Designing a minibinder against a Corynebacterium trypsin-like peptidase

A serine marks this site, sitting where trypsin-like enzymes typically keep their catalytic nucleophile. The target is a trypsin-like peptidase domain-containing protein from Corynebacterium, possibly just one domain of it, and the binder is a 64-residue minibinder. Nothing here is measured in a lab: the structures are predicted, and each effect is judged from the modelled interface.

Target sequence: MLPSNLARITNGSRYCSGVLCTPDTVLTCAHFFRDVSGTTFIWIRGKRLVYKELKIIPGTDVAVLTLPTRISIAPDELPTFGPSPLPGALTATFGLGGTTRSNSHFRVRHGRFFMRVPFAMSRDRKTKVRPAGWIFNHNAAVLGDSGGPVYSNGKLFAVQSMIMAPGGVNTHVATVALVDEAMIR

Starting binder: MEYDDLDDFSAEELRQLIIEQIAAIDFFAPEKDSGEAIAKVYGLNFEELKEFYKNYIIRFFEEV

The two are predicted to dock like this:
Amino acid sequence: MLPSNLARITNGSRYCSGVLCTPDTVLTCAHFFRDVSGTTFIWIRGKRLVYKELKIIPGTDVAVLTLPTRISIAPDELPTFGPSPLPGALTATFGLGGTTRSNSHFRVRHGRFFMRVPFAMSRDRKTKVRPAGWIFNHNAAVLGDSGGPVYSNGKLFAVQSMIMAPGGVNTHVATVALVDEAMIR
Amino acid sequence: MEYDDLDDFSAEELRQLIIEQIAAIDFFAPEKDSGEAIAKVYGLNFEELKEFYKNYIIRFFEEV
Repeated sequence: MLPSNLARITNGSRYCSGVLCTPDTVLTCAHFFRDVSGTTFIWIRGKRLVYKELKIIPGTDVAVLTLPTRISIAPDELPTFGPSPLPGALTATFGLGGTTRSNSHFRVRHGRFFMRVPFAMSRDRKTKVRPAGWIFNHNAAVLGDSGGPVYSNGKLFAVQSMIMAPGGVNTHVATVALVDEAMIR
Repeated sequence: MEYDDLDDFSAEELRQLIIEQIAAIDFFAPEKDSGEAIAKVYGLNFEELKEFYKNYIIRFFEEV
């Protein structure tokens, strides 16, 4: 069972994570949409949907999907936005990385906010994050986690984007794309 | 000239960003040459700082 606001986003065999922020709006990562072909499906609350609109937030790894219909969900099951926390604050990242493509599982990665990062870029230069944060997670973020919501003090402040992995060795440090409520307006 | 996201920073802003990121990266993934890298960064001009960022910093990061 996925948490009520957690979304799986699929395109062929590829997938990422997302979060329902209003009854018809999903936040996710932008880099997933760079190489899509065919139909992208959003799996949320037992429904399979095709988005009505895709908005890429300029300069950062955030995308906003508008759903074709409103999802039945209680207001307290939708996230509340908050600022990025101070260094040392506890964080929780929800995501579908390391799961099967069935409808059954999600993971929570508990960590600590390390610092705000004014600008971050992937080694292939294709993904940029502005502003970003770095989080140390006790269990490292993995492929499929991107787009998943990041919380501190019960408030959504970012979506998962990249990892720090020198030589392919995951350090447990995630780069997260900071988000705010203006992005979904 | 092509737009570069790093052009939005002054040379001093970019220098401080690079130094802070070298130190943070070294904390999580220690590098033999981090002290030498920081020392070098103090002597770089803006165009050299942009190249340093693209050659040294971003190599650690990939999407998930």

The binder ends in a short strand that runs alongside the target's I163, bringing its terminal V64 to the serine, S146. Its first helix covers a hydrophobic patch around the target's F114, W134 and M164, while its opening loop and third helix meet the target loop running from P118 to R130. Mutations always refer to the binder. Each variant is built on and compared with the running best, initially the starting design.

Q21F+E62K+V64Y underperforms in silico by a wide margin. The model cannot place this variant with confidence, so its contacts are unknown. Originally, Q21 hydrogen-bonds to the backbone of target F119, E62 forms a salt bridge with target R123, and V64 nestles among target V142, Q160, M162 and I163. Lost hydrogen bonding, charge repulsion and crowding are all plausible causes, but they cannot be separated.

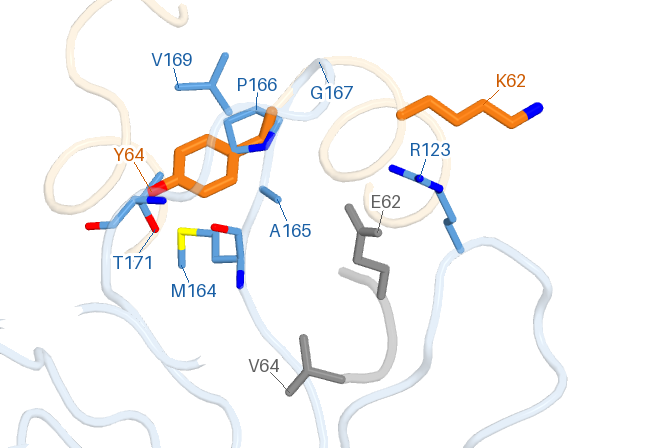
V64Y and E62K laid onto the earlier design's pose near target R123, M164, A165 and P166, with old side chains gray, new ones orange and target residues blue. Dashes in these pictures mark polar contacts in a single prediction; the text counts only contacts that most of the models share.

L17G+F28I+F61M is predicted to bind much worse. Glycine gives up the contact L17 makes with target P118, and I28 loses target F136 while picking up T171. M61 keeps the same neighbours as F61, target W134, M162 and M164, but has no ring to offer them. Reduced hydrophobic coverage probably matters, and glycine may also loosen the first helix.

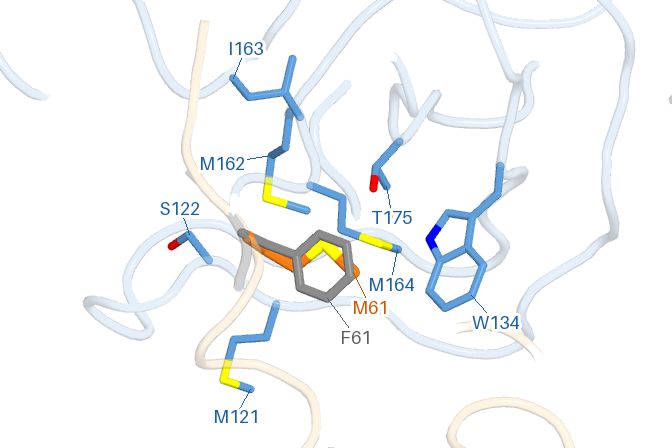
F61M among target M121, W134, M162 and M164.

R59E+F60Y+E62H comes out behind in the prediction. Position 59 only grazes target R123 in either form, and Y60 rests against target P166 as F60 does. The clearest difference is at 62, where histidine touches target R123 and A165 and hydrogen-bonds to the A165 backbone, but lacks glutamate's salt bridge. Losing that charge pair is a reasonable, unproven explanation.

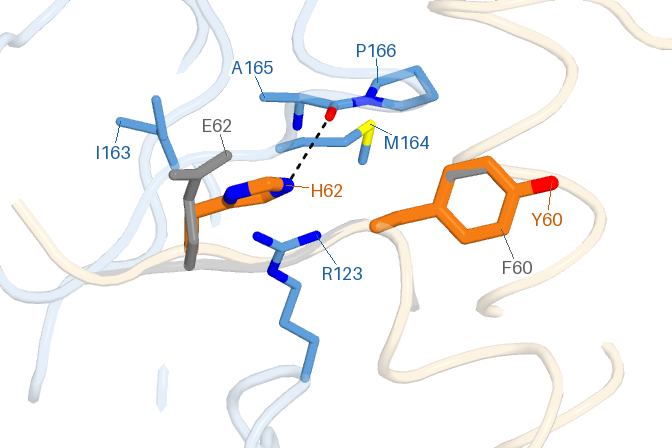
E62H and F60Y beside target R123, I163, A165 and P166.

Y53Q, on its own, falls far behind in the prediction. In the third helix, Y53 lies against target F119 and M121 and hydrogen-bonds to the M121 backbone. Glutamine scarcely reaches F119, and the binder's F9 also loses hold of target F119 and R130. This suggests that a large, nonpolar ring at 53 supports a whole cluster of contacts.

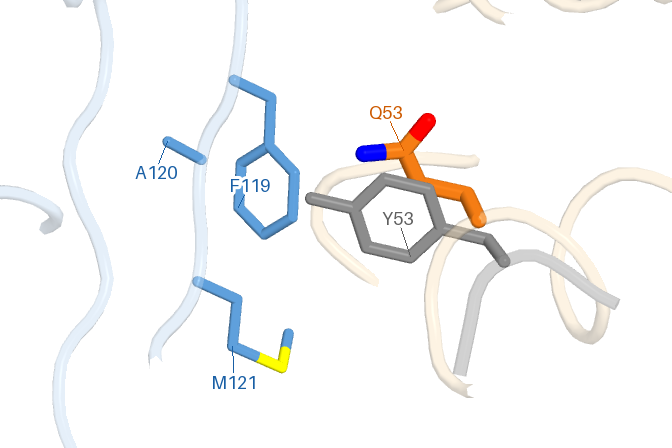
Y53Q next to target F119, A120 and M121.

I58Y is predicted to bind worse. Isoleucine fits against target M121, S122, R123 and R125. Tyrosine keeps the backbone hydrogen bond to R123, but its side chain leaves S122 and R123 and reaches F119, while the binder's Y53 loses its contacts with M121. A bulky ring here seems to compete with its neighbour for space.

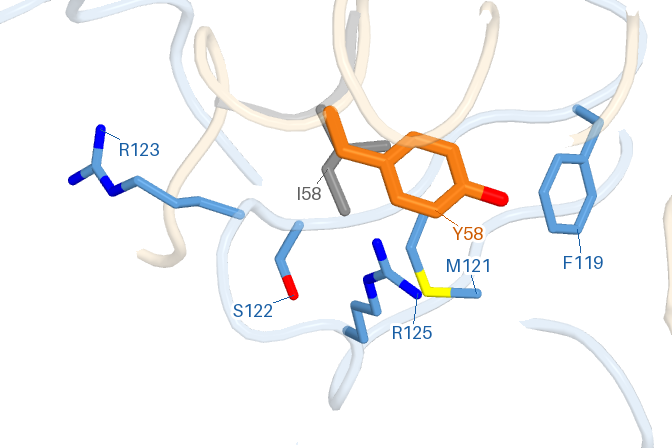
I58Y with target F119, M121, S122, R123 and R125.

Q21K+A24F+R59M also underperforms in silico. K21 preserves glutamine's contacts with target F119 and W134, and M59 leans on target R123. F24 extends beyond W134 to target F114 and V173, but the binder's F27 loses F114. The new ring may simply displace an existing one, although no single mutation can be blamed.

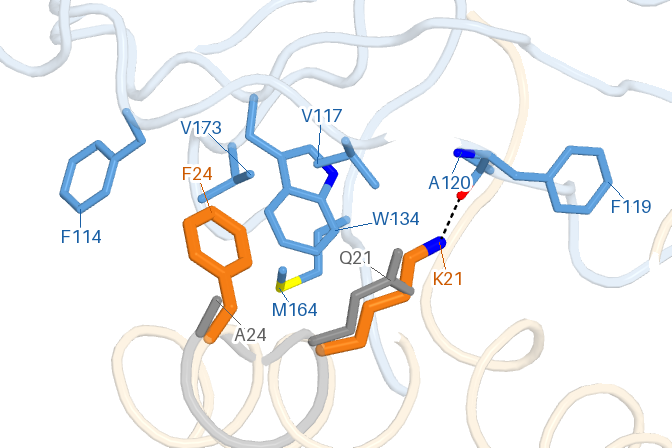
A24F and Q21K near target F114, F119, W134 and V173.

F60Y alone comes out level with the running best and is not kept. Both rings rest on target P166, and the backbone hydrogen bond to target A165 persists. The hydroxyl appears to be tolerated, which points to R59E, E62H or the combination as the source of the earlier triple's loss.

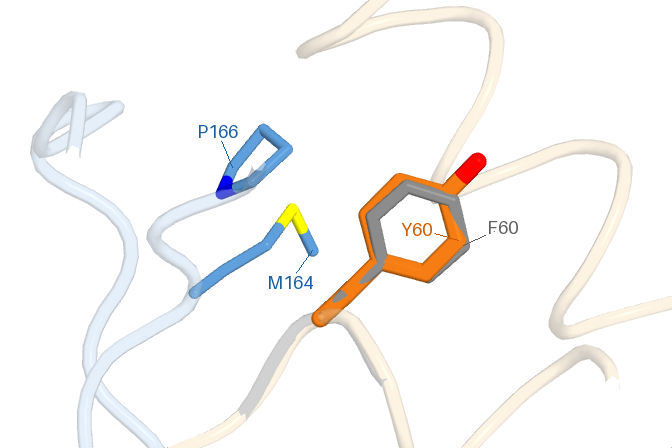
F60Y beside target M164 and P166.

With D8A+I58V+F61L, predicted binding is much worse. A8, in the opening loop, cannot form the salt bridge D8 makes with target R130, and the binder's F9 loses R130 too. V58 no longer touches target S122 or R125. L61 keeps the phenylalanine's neighbours and adds target M121, yet the binder's F28 parts from target M164. The cost could be spread over several of these places.

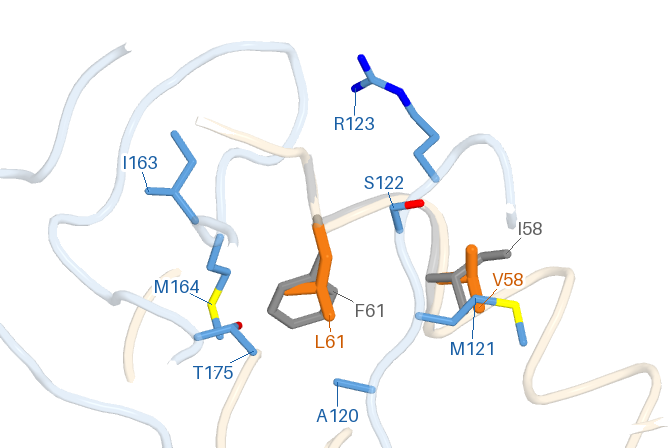
F61L and I58V among target M121, S122, R123 and M164.

L17M outperforms the running best in silico. From the first helix, leucine reaches only target P118, whereas the longer, more flexible methionine touches both P118 and F119. Elsewhere, the binder's I25 gains target W134 and its Y53 gains a hydrogen bond to the F119 backbone, but both also appear with the neutral F60Y. Fuller coverage of the proline and aromatic ring is therefore the likelier explanation. L17M is carried forward.

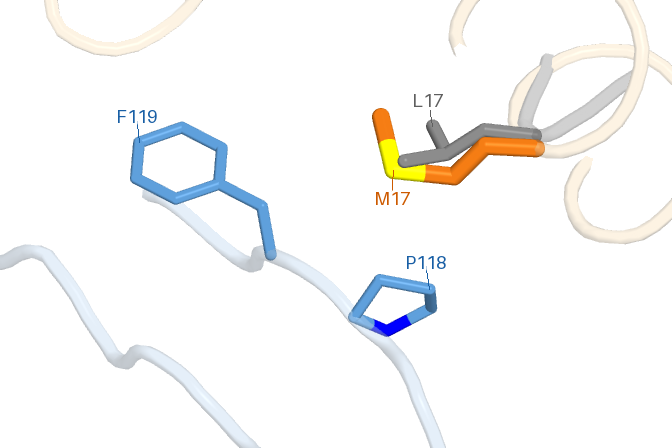
L17M against target P118 and F119.

Y53F+I58A+E63A comes out ahead in the prediction. F53 keeps its ring on target F119 but gives up M121 and tyrosine's hydrogen bonds. A58 retains target M121 and the backbone bond to R123. A63 still touches target H31 and T127, shedding a salt bridge with R34 and hydrogen bonds to S122 and T127, but also an unfavorable approach to the target's acidic D124. Meanwhile, the binder's E51 and N55 engage target R125, and its K54 reaches M121. Smaller side chains may let the third helix settle differently, and relief of charge repulsion may help. The credit cannot be divided, and all three mutations join L17M in the running best.

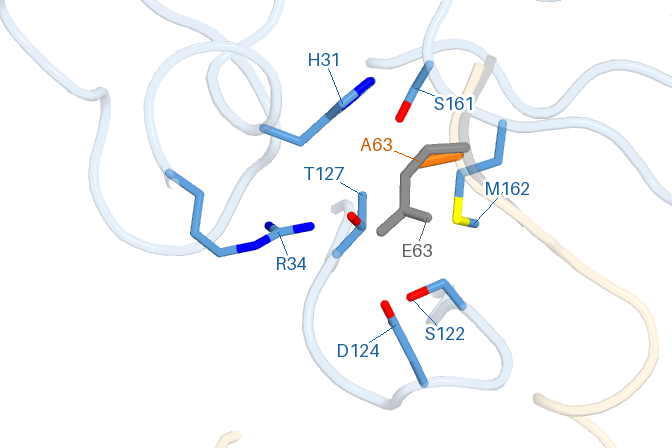
E63A near target H31, R34, D124 and T127.

G35P makes no appreciable difference to predicted binding. This position in the second helix has no lasting contact with the target as glycine or as proline, so the interface has little reason to respond. Glycine stays.

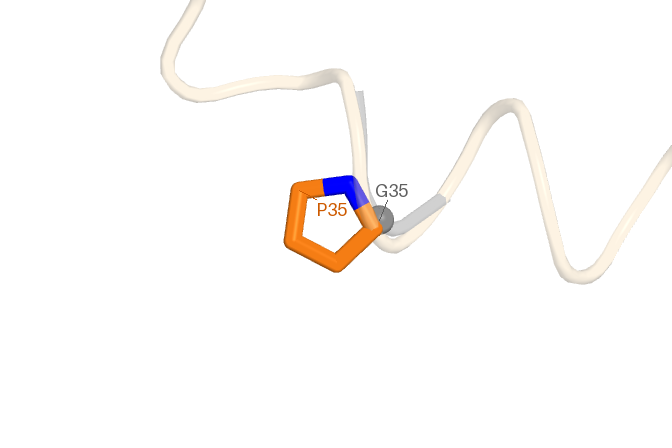
G35P, with no target residue close enough to be drawn.

F53Y+F61L+A63E underperforms the running best in silico. The restored Y53 regains its hydrogen bonds to the backbone of target F119 and M121. E63 recovers the salt bridge with target R34, along with its proximity to D124. L61 again adds target M121, and the binder's F28 again loses M164. The recovered polar contacts do not carry this variant, but with leucine present, the two reversions cannot be judged separately.

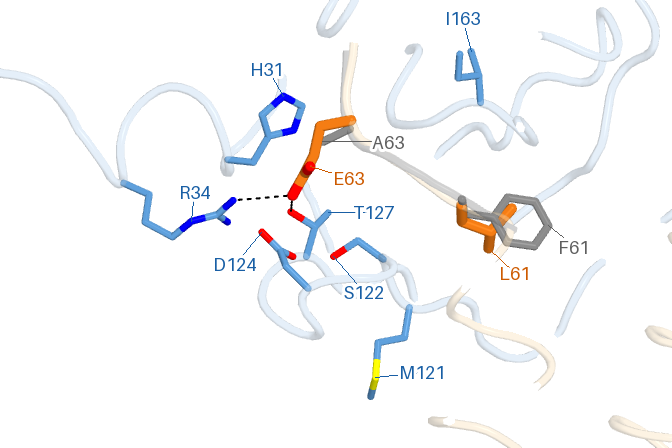
F61L and A63E with target H31, R34, M121, D124 and T127.

F61Y is predicted to bind worse. Tyrosine keeps the backbone bond to target R123 and the contacts with W134 and M162, but loses M164. The binder's I25 also loses W134, and its E51 loses the salt bridge to target R125. The hydroxyl tolerated at neighbouring position 60 is costly here, probably because this hydrophobic pocket offers it little room and no good partner.

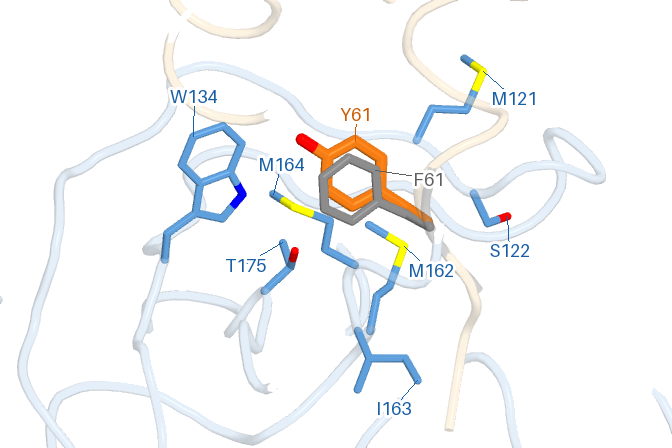
F61Y among target W134, M162, I163 and M164.

For D5E+Q21E+F61L, the prediction again puts the variant behind. E5 keeps aspartate's salt bridge with target K128. E21 touches target V117 and W134 but loses the hydrogen bond to the F119 backbone, as expected if glutamine serves as the donor. L61 gains target M121 but this time loses W134, and the binder's F28 once more leaves M164. Positions 21 and 61 are both suspects.

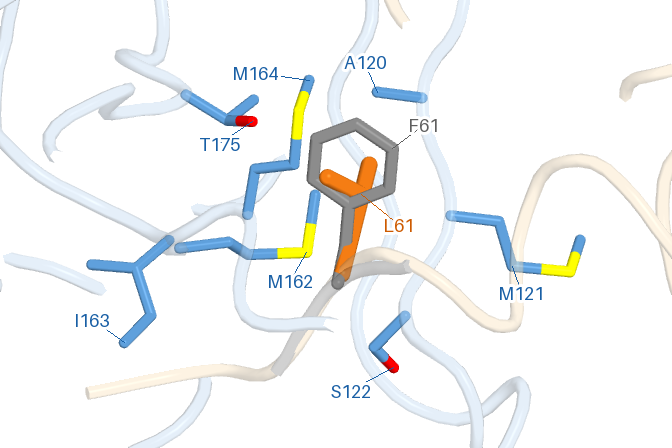
F61L near target M121, M162, I163 and M164.

D5E by itself neither outperforms nor underperforms in silico. Either acid lies against target F119 and pairs with K128, so the opening loop seems able to absorb the extra length. This strengthens the case against Q21E or F61L in the previous variant. Aspartate stays.

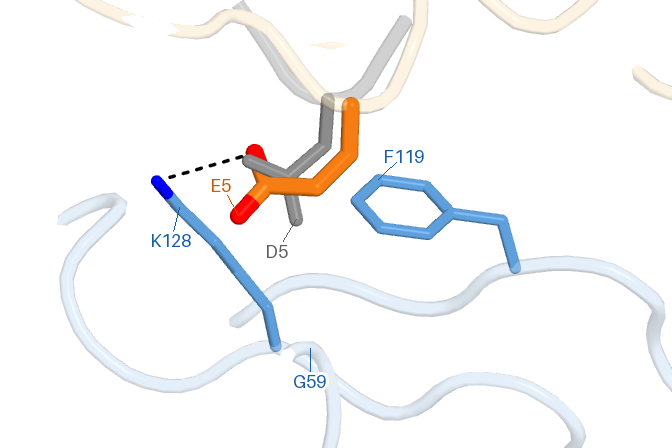
D5E beside target F119 and K128.

E20D+R59S+V64I is predicted to bind about as well as the running best and is not adopted. Position 20 makes no consistent target contact, and S59 keeps the backbone-mediated hydrogen bond to target R123. I64 gains target A141 while losing Q160, M162 and the hydrogen bond to S146, but its backbone still pairs with target G144 and S161. The pocket appears to accept a slightly larger branched side chain without rewarding it.

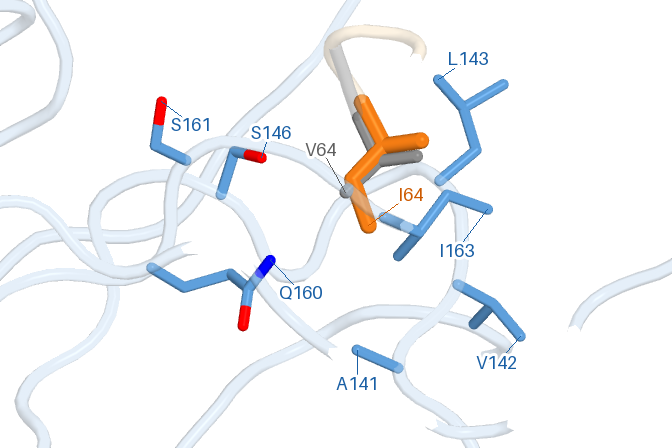
V64I among target A141, V142, L143, S146 and I163.

R59S alone also comes out even in the prediction. The hydrogen bond to target R123 survives, suggesting that the long arginine side chain contributes little. The running best is unchanged.

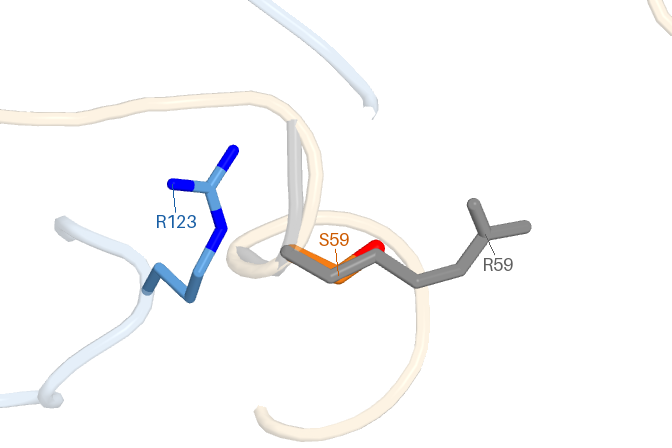
R59S next to target R123.

The best design overall is L17M+Y53F+I58A+E63A, which has a confidently modelled interface and is predicted to bind better than the start.

Final binder: MEYDDLDDFSAEELRQMIIEQIAAIDFFAPEKDSGEAIAKVYGLNFEELKEFFKNYIARFFEAV

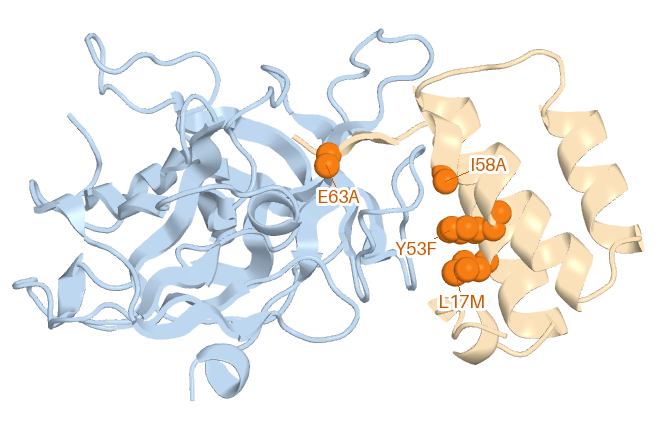
The whole final complex, with the target pale blue, the binder pale orange and the side chains that differ from the start as orange spheres.

For this target, the predictions favor a binder strand whose backbone pairs with target R123, I163, G144 and S161, anchored by well-fitted hydrophobic side chains. Phenylalanine is the choice at binder position 61, against target W134, M162 and M164. Tyrosine there underperforms alone, and every variant carrying leucine or methionine there falls behind, though always alongside other mutations. Valine or isoleucine suits position 64.

Around target F119, the predictions favor methionine at binder position 17 and an aromatic ring at 53, with glutamine at 53 to be avoided. Position 58 should not be as bulky as tyrosine. Alanine there does well together with F53 and A63, a combination that removes an acid from beside target D124.

On weaker evidence, drawn from combined mutations, the predictions favor keeping the binder's F28 over target F114 and F136, a small residue at 24, a hydrogen-bond donor at 21, and acids at 8 and 62 facing target R130 and R123. There is more freedom elsewhere: either acid works at binder position 5, either phenylalanine or tyrosine at 60, and proline at 35 or serine at 59 leaves predicted binding about the same.